# Changing an antibody Fv against a Rothia DUF559 domain

The target was a DUF559 domain-containing protein from Rothia, possibly just one domain of it.

Target sequence: MQTGRNCRKVRNAATHISPLTESAGESYTRLLLDELALDYQEQVSLYIDGYHYRVDFMLKKYSTIIEFDGRLKRTDYGASDEVIERERYREKALQNAGWRVFRVNWDLVVRRPEECKTQLLRFLGYRHPH

Starting Fv: VH: EVQLVESGGGLIQPGGSLRLSCAASGLTFSTSMMSWVRQAPGKGLEWVSVILVDGKAYYADSVKGRFTISRDNSKNTLYLQMNSLRAEDTAVYYCARFRGYFDSWGQGTLVTVSS VL: DIQMTQSPSSLSASVGDRVTITCQASQDVDDMLNWYQQKPGKAPKLLIYDANKLQTGVPSRFSGSGSGTDFTFTISSLQPEDIATYYCQQGISAPLTFGQGTRLEIK

The predicted pose of the binder on its target:
Amino acid sequence: MQTGRNCRKVRNAATHISPLTESAGESYTRLLLDELALDYQEQVSLYIDGYHYRVDFMLKKYSTIIEFDGRLKRTDYGASDEVIERERYREKALQNAGWRVFRVNWDLVVRRPEECKTQLLRFLGYRHPH
Amino acid sequence: EVQLVESGGGLIQPGGSLRLSCAASGLTFSTSMMSWVRQAPGKGLEWVSVILVDGKAYYADSVKGRFTISRDNSKNTLYLQMNSLRAEDTAVYYCARFRGYFDSWGQGTLVTVSS
Amino acid sequence: DIQMTQSPSSLSASVGDRVTITCQASQDVDDMLNWYQQKPGKAPKLLIYDANKLQTGVPSRFSGSGSGTDFTFTISSLQPEDIATYYCQQGISAPLTFGQGTRLEIK
């Protein structure tokens, strides 16, 4: 098992982690959850096997985390492989701890929100209203 | 069909203020990110500001502290309050819907800042 | 800020020609690169979004390609109504910067 202590530096690929894009994704996701009247928490800290993880949205009632499927943060030392590997371990840790992960992307949540609602409700086990 | 109609442009002296309006129809305004983009005469396009669905706003450095973007979802209207106007603010101001791209545009309103 | 540089700044071509315009971003914009057409006295019109996706109602002679920092816009067979200025624009980061534009004329 690798630890996060092996990193020398994180190269910031700012174009992959834009404050605007993150803010837009979060605000649309929040709006979607509010319109569905779902209970959620934002920016939740989880501690799994001694590691700290922060998740964007958590629907405790459904053991579900909602992740914005955005760009990975790049590192200065070609450590995009390190970033990718760390994201894989994070996802495995969340799943092994019993969390389901629902992923939304920009196109779905910003451009097709009604479809996004339908997919989320199906993921959570709801019958789609007719 | 989306329609965006800007108004409020005109001639103003440096240091003055104007408020632009953009009336929107044919879209769900409350779930649309909205933007102002300007074009000085004979020049290219310059992004000015964007407002998100939760009201958070971003500005070009050239207008920060002088311009304020806002929205009134009950009236399907986007605003741009422009204070401390300068000659370099002279442009046609376009209202546009932002979805990672600007897919709907108004026809623009001209703001001229001149002595 | 992400600088967007278009080449060429102006271009003359004949009806039926293949026209190519390039756009370079100073930083990686992934595929969030868009192309607009602006005819004199008119508002811009979106043609291509996310590098290579054709907007609804846009003729198929228009296309785009590229990712990261290097992007290409192509008109496969130039038509008289394609006289316009063309802009690229990155949609990933504020400020949402445009290229300086490419003026296209018919010979």

Every structure and binding outcome here was computed, and none was measured. HC and LC mark the binder's heavy and light chains, each numbered sequentially; residues with neither label belong to the target.

The starting Fv sat on a mostly helical surface. Its HC CDR-H1 and CDR-H2 loops lay along the stretch from Leu20 to Leu31, while CDR-H3 reached Arg111. LC Asp31 and LC Asp50 formed salt bridges with Arg71 and Arg111, respectively, and the backbone of LC Ile92 hydrogen-bonded to Ser18 and Thr21.

## 1. HC D54E and Y101R

HC Asp54 touched Ser27 and paired with Arg30; HC Tyr101 lay against Arg111 and hydrogen-bonded to it. The mutant was predicted to bind far less avidly than the starting design, which was kept. No reliable pose emerged. Placing an arginine beside Arg111 probably caused repulsion, though the longer acid may also have mattered.

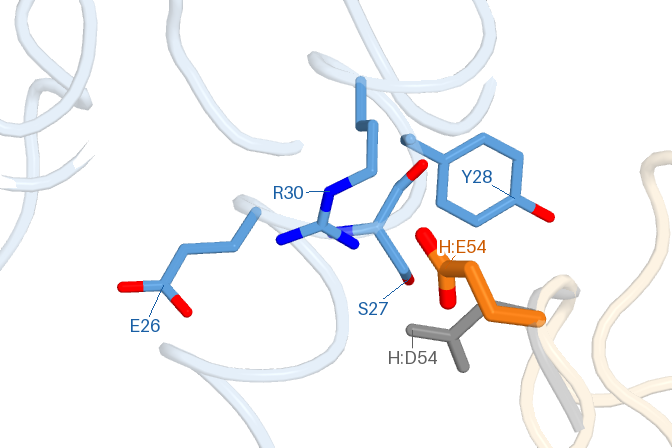
HC D54E overlaid on the earlier pose near Ser27 and Arg30, with the old side chain gray, the new one orange and target residues blue. Dashes in these pictures mark polar contacts in a single prediction; the description keeps to bonds found in a majority of the models.

## 2. HC D54N and R99D

HC Asp54 bridged to Arg30, and HC Arg99 held Arg111 through packing and backbone hydrogen bonds. Swapping in both changes gave a much weaker predicted binder. It could not be placed with confidence. Losing the HC Arg99 side chain was one plausible cause, but the changes could not be separated.

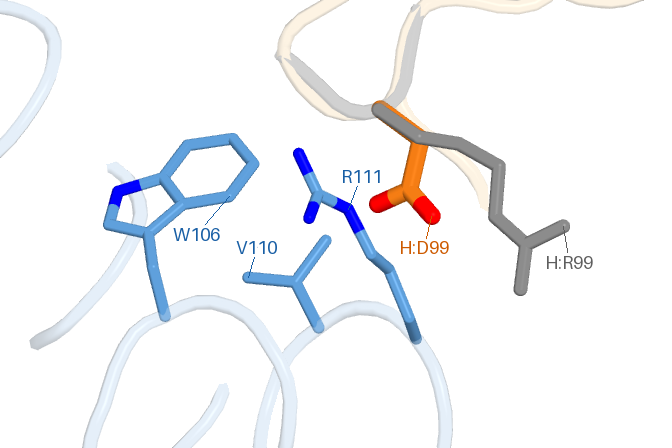
HC R99D overlaid on the earlier pose near Trp106, Val110 and Arg111.

## 3. HC Y58L and LC Y49V

HC Tyr58 covered Leu20 and hydrogen-bonded to Ser23, while framework LC Tyr49 grazed Arg111. The computed verdict was strongly destabilizing for binding. The pose was unresolved, perhaps because smaller aliphatic side chains could not replace the broad faces of the rings.

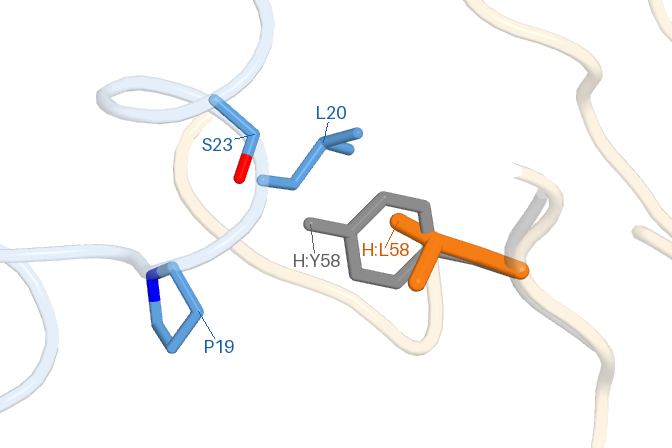
HC Y58L overlaid on the earlier pose near Pro19, Leu20 and Ser23.

## 4. HC L52I, Y58F and R99K

HC Leu52 touched Ser23, HC Tyr58 met Leu20 and Ser23, and HC Arg99 held Arg111. The predicted affinity exceeded that of the starting design, making this the best design so far.

HC Ile52 added Ala24. HC Phe58 gave up the hydrogen bond but covered both Pro19 and Leu20, and HC Lys99 kept a backbone hydrogen bond to Arg111. Elsewhere, HC Val50 reached Leu20, while HC Val53 lost Ser27 and Leu31 and the Arg30 salt bridge disappeared. Better nonpolar packing around Leu20 may explain the gain, though no change was isolated.

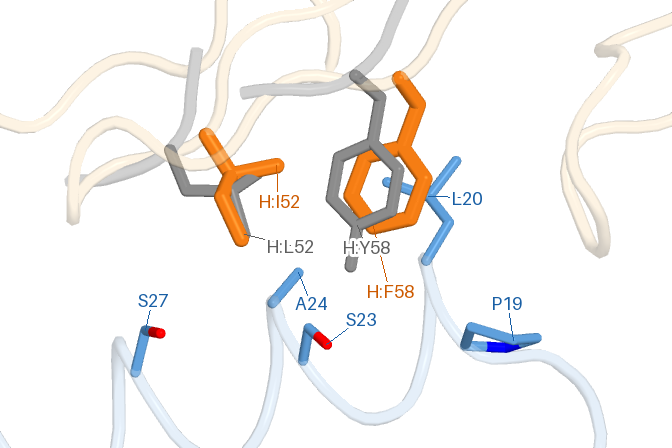
HC L52I and Y58F with Pro19, Leu20, Ser23 and Ala24.

## 5. HC V53T and LC A94R

HC Val53 rested on Tyr28, and LC Ala94 on Leu20. This pair was predicted to bind far more loosely than the best design so far. No dependable pose was found. Both changes brought polar groups into nonpolar contacts, and the bulky arginine may also have crowded Leu20.

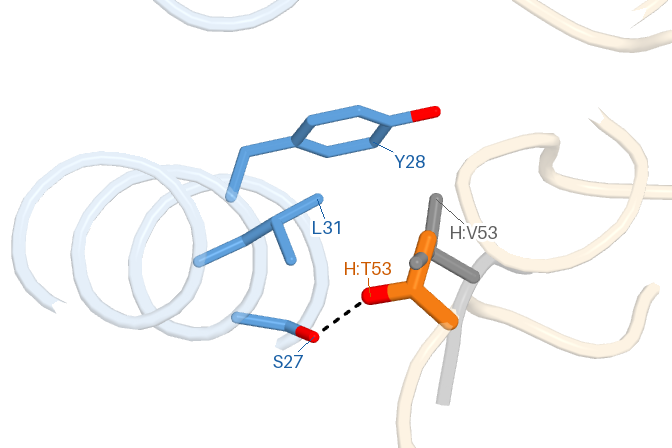
HC V53T with Ser27, Tyr28 and Leu31.

## 6. HC I52L, LC M32R and LC D50Q

HC Ile52 touched Ser23 and Ala24, and LC Met32 touched Arg71 and Trp106. LC Asp50 paired with Arg71 and Arg111 but also sat near the like-charged Asp107. The mutant was expected to bind more avidly and became the best design so far.

HC Leu52 kept the same partners. LC Arg32 lay against Trp106 and formed a salt bridge with Asp107, to which LC Gln50 now hydrogen-bonded. The Arg30 bridge also returned. Turning repulsion at Asp107 into attraction was the likeliest benefit.

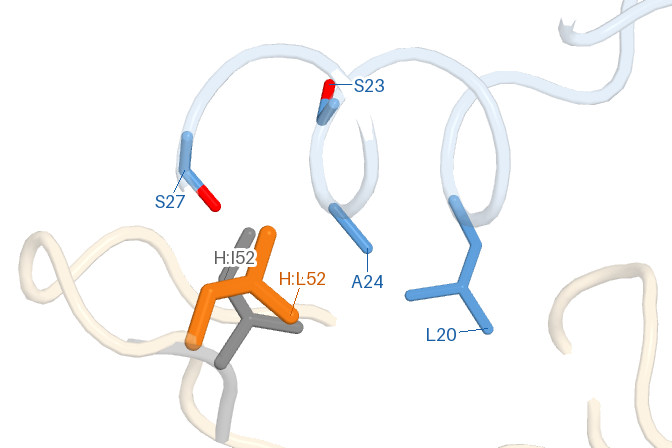
HC I52L with Ser23 and Ala24.

## 7. HC S32Y, LC R32F and LC Q50D

HC Ser32 grazed Tyr28. LC Arg32 touched Trp106, and both it and LC Gln50 engaged Asp107. With these swaps the Fv ended up a weaker predicted binder, so mutant 6 was kept.

HC Tyr32 still only brushed Tyr28, and LC Phe32 met Arg71 and Trp106. LC Asp50 regained Arg111 but again sat near Asp107. That repulsion, with no LC Arg32 to offset it, probably outweighed the recovered salt bridge.

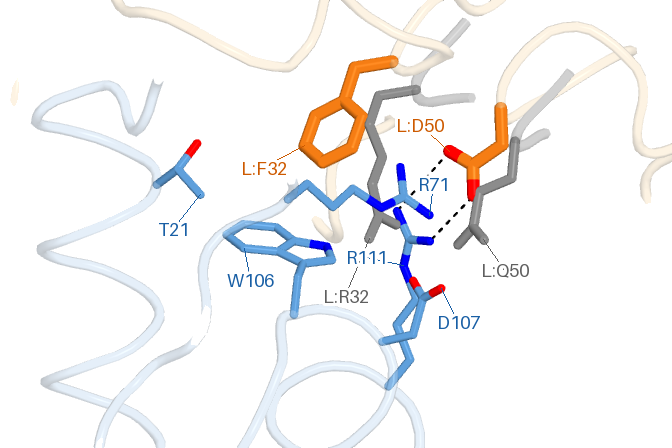
LC R32F and Q50D with Arg71, Trp106, Asp107 and Arg111.

## 8. HC F58L and LC V29K

HC Phe58 spanned Pro19, Leu20 and Ser23, whereas LC Val29 scarcely reached Leu72. The changes were computed to destabilize binding severely, leaving no trustworthy pose. Losing the ring was again a suspect, though a lysine in place of the valine could also have disturbed CDR-L1.

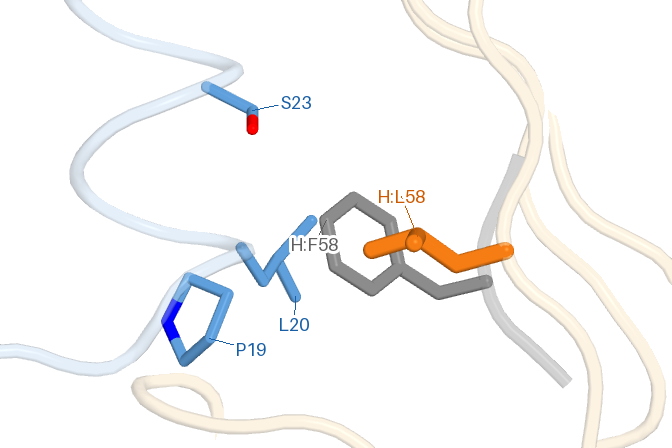
HC F58L with Pro19, Leu20 and Ser23.

## 9. HC L52P and D54N

HC Leu52 lay against Ser23 and Ala24, and HC Asp54 met Ser27 and Arg30. The modelled affinity trailed far behind that of mutant 6, and the pose was uncertain. Proline may have distorted CDR-H2. Losing the Arg30 bridge seemed a poorer explanation, since mutant 4 had done without it.

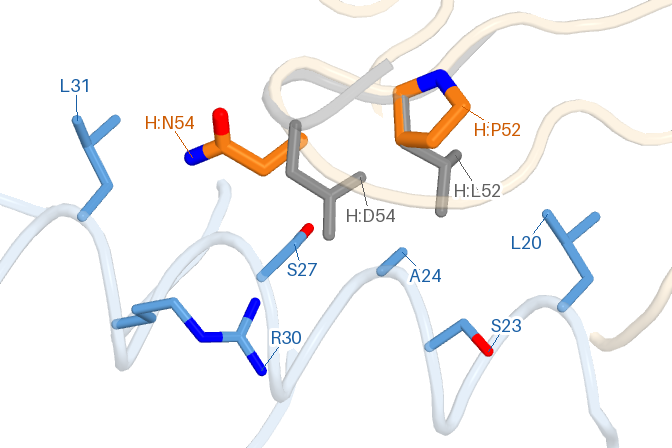
HC L52P and D54N overlaid on the earlier pose near Ser23, Ala24, Ser27 and Arg30.

## 10. HC G100F and LC L96I

HC Gly100 just reached Trp106, and LC Leu96 touched Leu20. Looser binding was predicted, so neither change was kept.

LC Ile96 still met Leu20, and HC Phe100 contacted Leu20, Thr21, Ala24 and Trp106. However, the pose shifted: HC Tyr101 lost Arg111, HC Lys99 lost its hydrogen bond to Trp106, and LC Lys53 came close to the like-charged Arg111. The ring apparently made room for itself by displacing useful contacts.

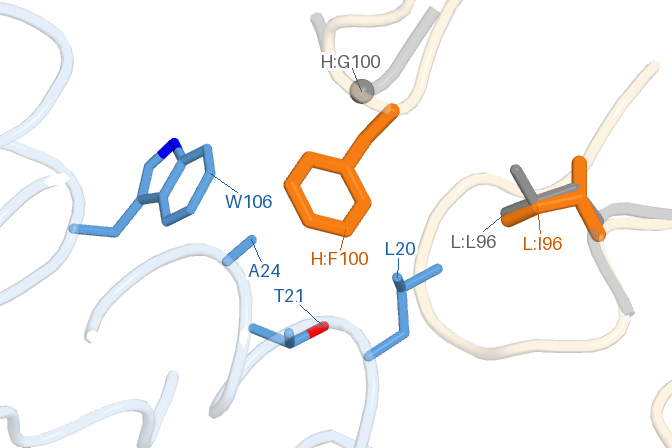
HC G100F and LC L96I with Leu20, Thr21, Ala24 and Trp106, the old binder overlaid on the new pose.

## 11. HC Y101F, LC Y49R and LC S93N

HC Tyr101 and LC Tyr49 both hydrogen-bonded to Arg111, while LC Ser93 skimmed Ser18 and Leu20. This mutant was expected to bind less avidly than mutant 6.

LC Asn93 gained hydrogen bonds to Ser18 and the Leu20 backbone. But HC Phe101 could only lean on Arg111, and LC Arg49 put a positive charge beside it. The poorer surroundings of Arg111 probably cost more than the asparagine added.

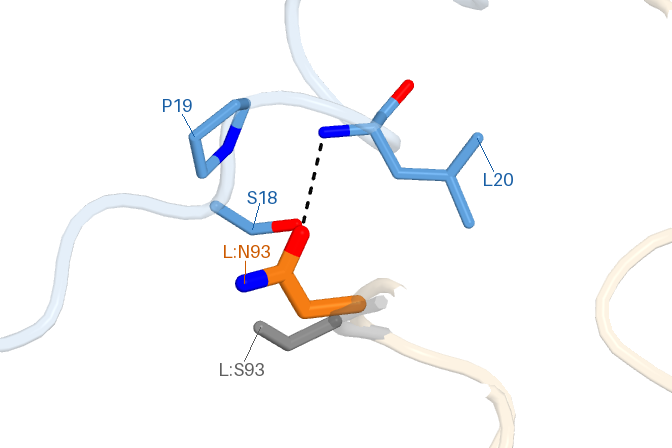
LC S93N with Ser18, Pro19 and Leu20.

## 12. HC F98P and Y101T

HC Phe98 lightly touched Leu20 and Trp106, and HC Tyr101 held Arg111. Swapping in the pair left a far weaker predicted binder without a credible pose. Proline may have reshaped CDR-H3, and threonine was probably too short to reach Arg111.

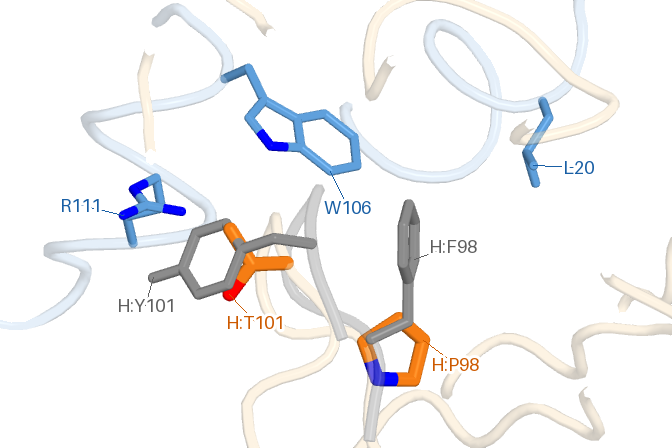
HC Y101T and F98P with Leu20, Trp106 and Arg111.

## 13. HC F58L, HC Y101L and LC R32F

HC Phe58 covered Pro19, Leu20 and Ser23, HC Tyr101 held Arg111, and LC Arg32 met Trp106 and Asp107. The prediction was sharply destabilizing for binding, and no clear pose remained. Removing a ring and the polar partners of Arg111 and Asp107 likely weakened several sites at once.

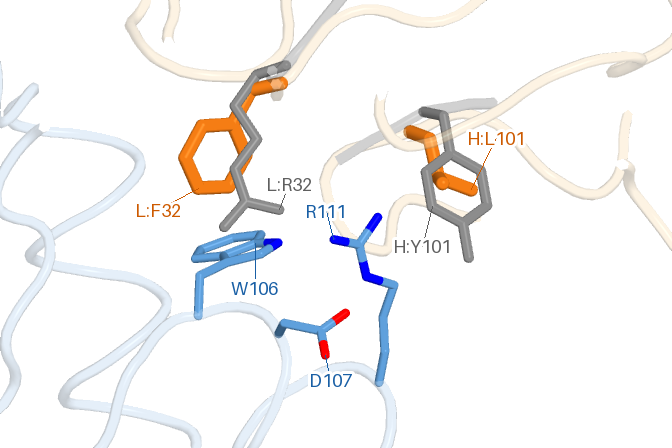
LC R32F and HC Y101L with Trp106, Asp107 and Arg111.

## 14. HC F58D, HC K99R and LC D30T

HC Phe58 lay over Pro19, Leu20 and Ser23, the HC Lys99 backbone hydrogen-bonded to Trp106, and LC Asp30 touched Leu72. The computed affinity fell well below that of mutant 6, with no reliable placement. HC Arg99 had been tolerated at the start, so an acid facing the nonpolar Pro19 and Leu20 was the stronger suspect.

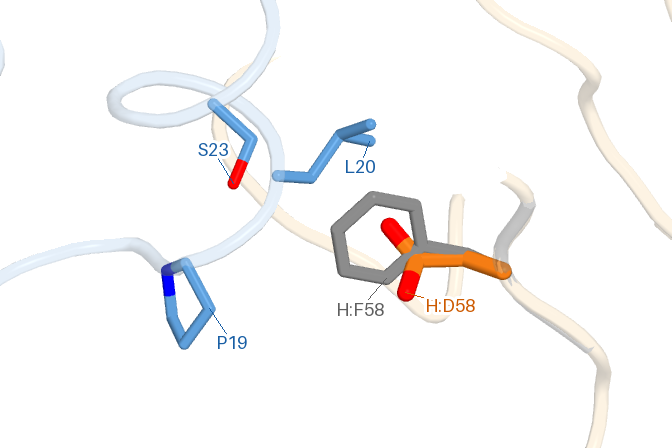
HC F58D overlaid on the earlier pose near Pro19, Leu20 and Ser23.

## 15. HC V53I and Y101E

HC Val53 touched Ser27 and Tyr28, and HC Tyr101 lay hydrogen-bonded against Arg111. The pair was predicted to bind more tightly and replaced mutant 6 as the best design so far.

HC Ile53 extended to Leu31, and HC Glu101 formed a salt bridge with Arg111. HC Phe98 gained Leu20, while HC Asp54 traded the Arg30 bridge for a hydrogen bond to Ser27. Fuller packing and a complementary charge could both have helped.

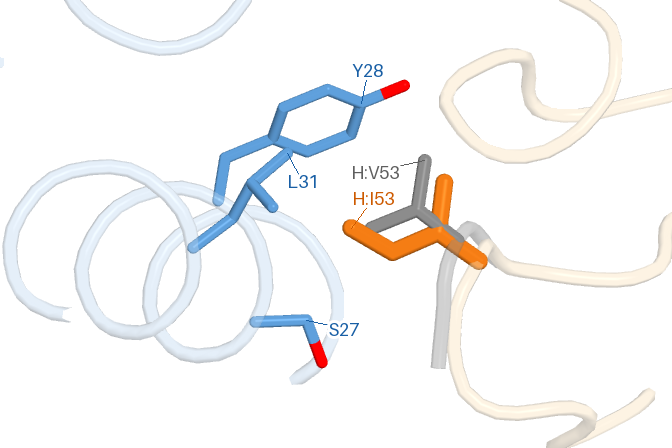
HC V53I with Ser27, Tyr28 and Leu31.

## 16. HC F58L, LC D31S and LC R32S

HC Phe58 covered Pro19 and Leu20, LC Asp31 paired with Arg71, and LC Arg32 rested on Trp106. The mutant was expected to bind much less avidly than mutant 15 and was not kept.

HC Leu58 retained only Leu20, and neither serine made lasting contact with the target. The smaller side chains apparently gave up both packing and a salt bridge.

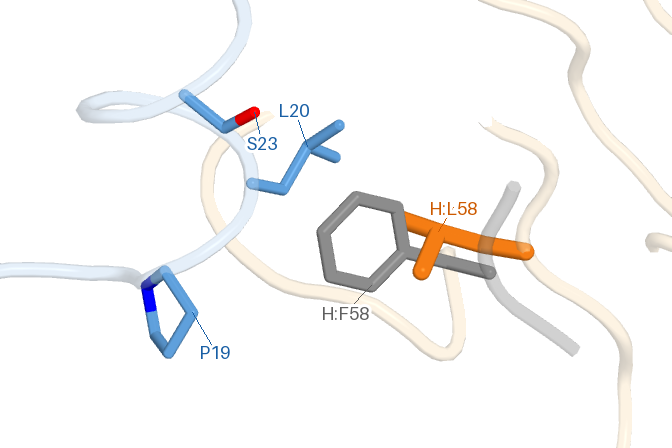
HC F58L with Pro19, Leu20 and Ser23.

## The final design

Mutant 15 was the best overall, with a confidently modelled interface and far better predicted binding than the start. It carried HC V53I, Y58F, R99K and Y101E, plus LC M32R and D50Q. In its model, LC Gln50 hydrogen-bonded to Arg111, and LC Lys53 supplied the salt bridge to Asp107.

Final Fv: VH: EVQLVESGGGLIQPGGSLRLSCAASGLTFSTSMMSWVRQAPGKGLEWVSVILIDGKAFYADSVKGRFTISRDNSKNTLYLQMNSLRAEDTAVYYCARFKGEFDSWGQGTLVTVSS VL: DIQMTQSPSSLSASVGDRVTITCQASQDVDDRLNWYQQKPGKAPKLLIYQANKLQTGVPSRFSGSGSGTDFTFTISSLQPEDIATYYCQQGISAPLTFGQGTRLEIK

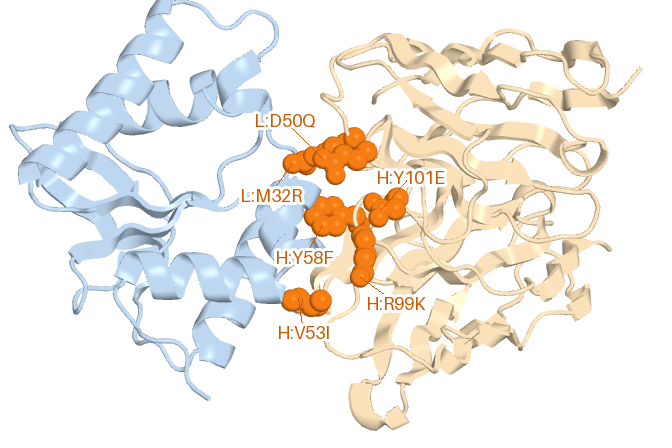
The whole final complex, with the target pale blue, the binder pale orange and side chains that differ from the start as orange spheres.

## What this target wants

The predictions favored nonpolar cover for Pro19 and Leu20: an aromatic ring at HC 58, supported by HC Phe98, LC Ala94 and LC Leu96. Further along that helix, they favored aliphatic side chains at HC 52 and 53, with isoleucine at HC 53 reaching Leu31.

The charged side called for matched partners: glutamate at HC 101 for Arg111, aspartate at LC 31 for Arg71, arginine at LC 32 against Trp106 and near Asp107, and neutral glutamine at LC 50. The Arg30 salt bridge appeared dispensable.

Designs fared worse in the predictions with positive charges beside Arg111, an acid beside Asp107, leucine or aspartate at HC 58, proline at HC 52 or 98, or a bulky ring at HC 100. Because every mutant combined changes, these preferences remain inferences.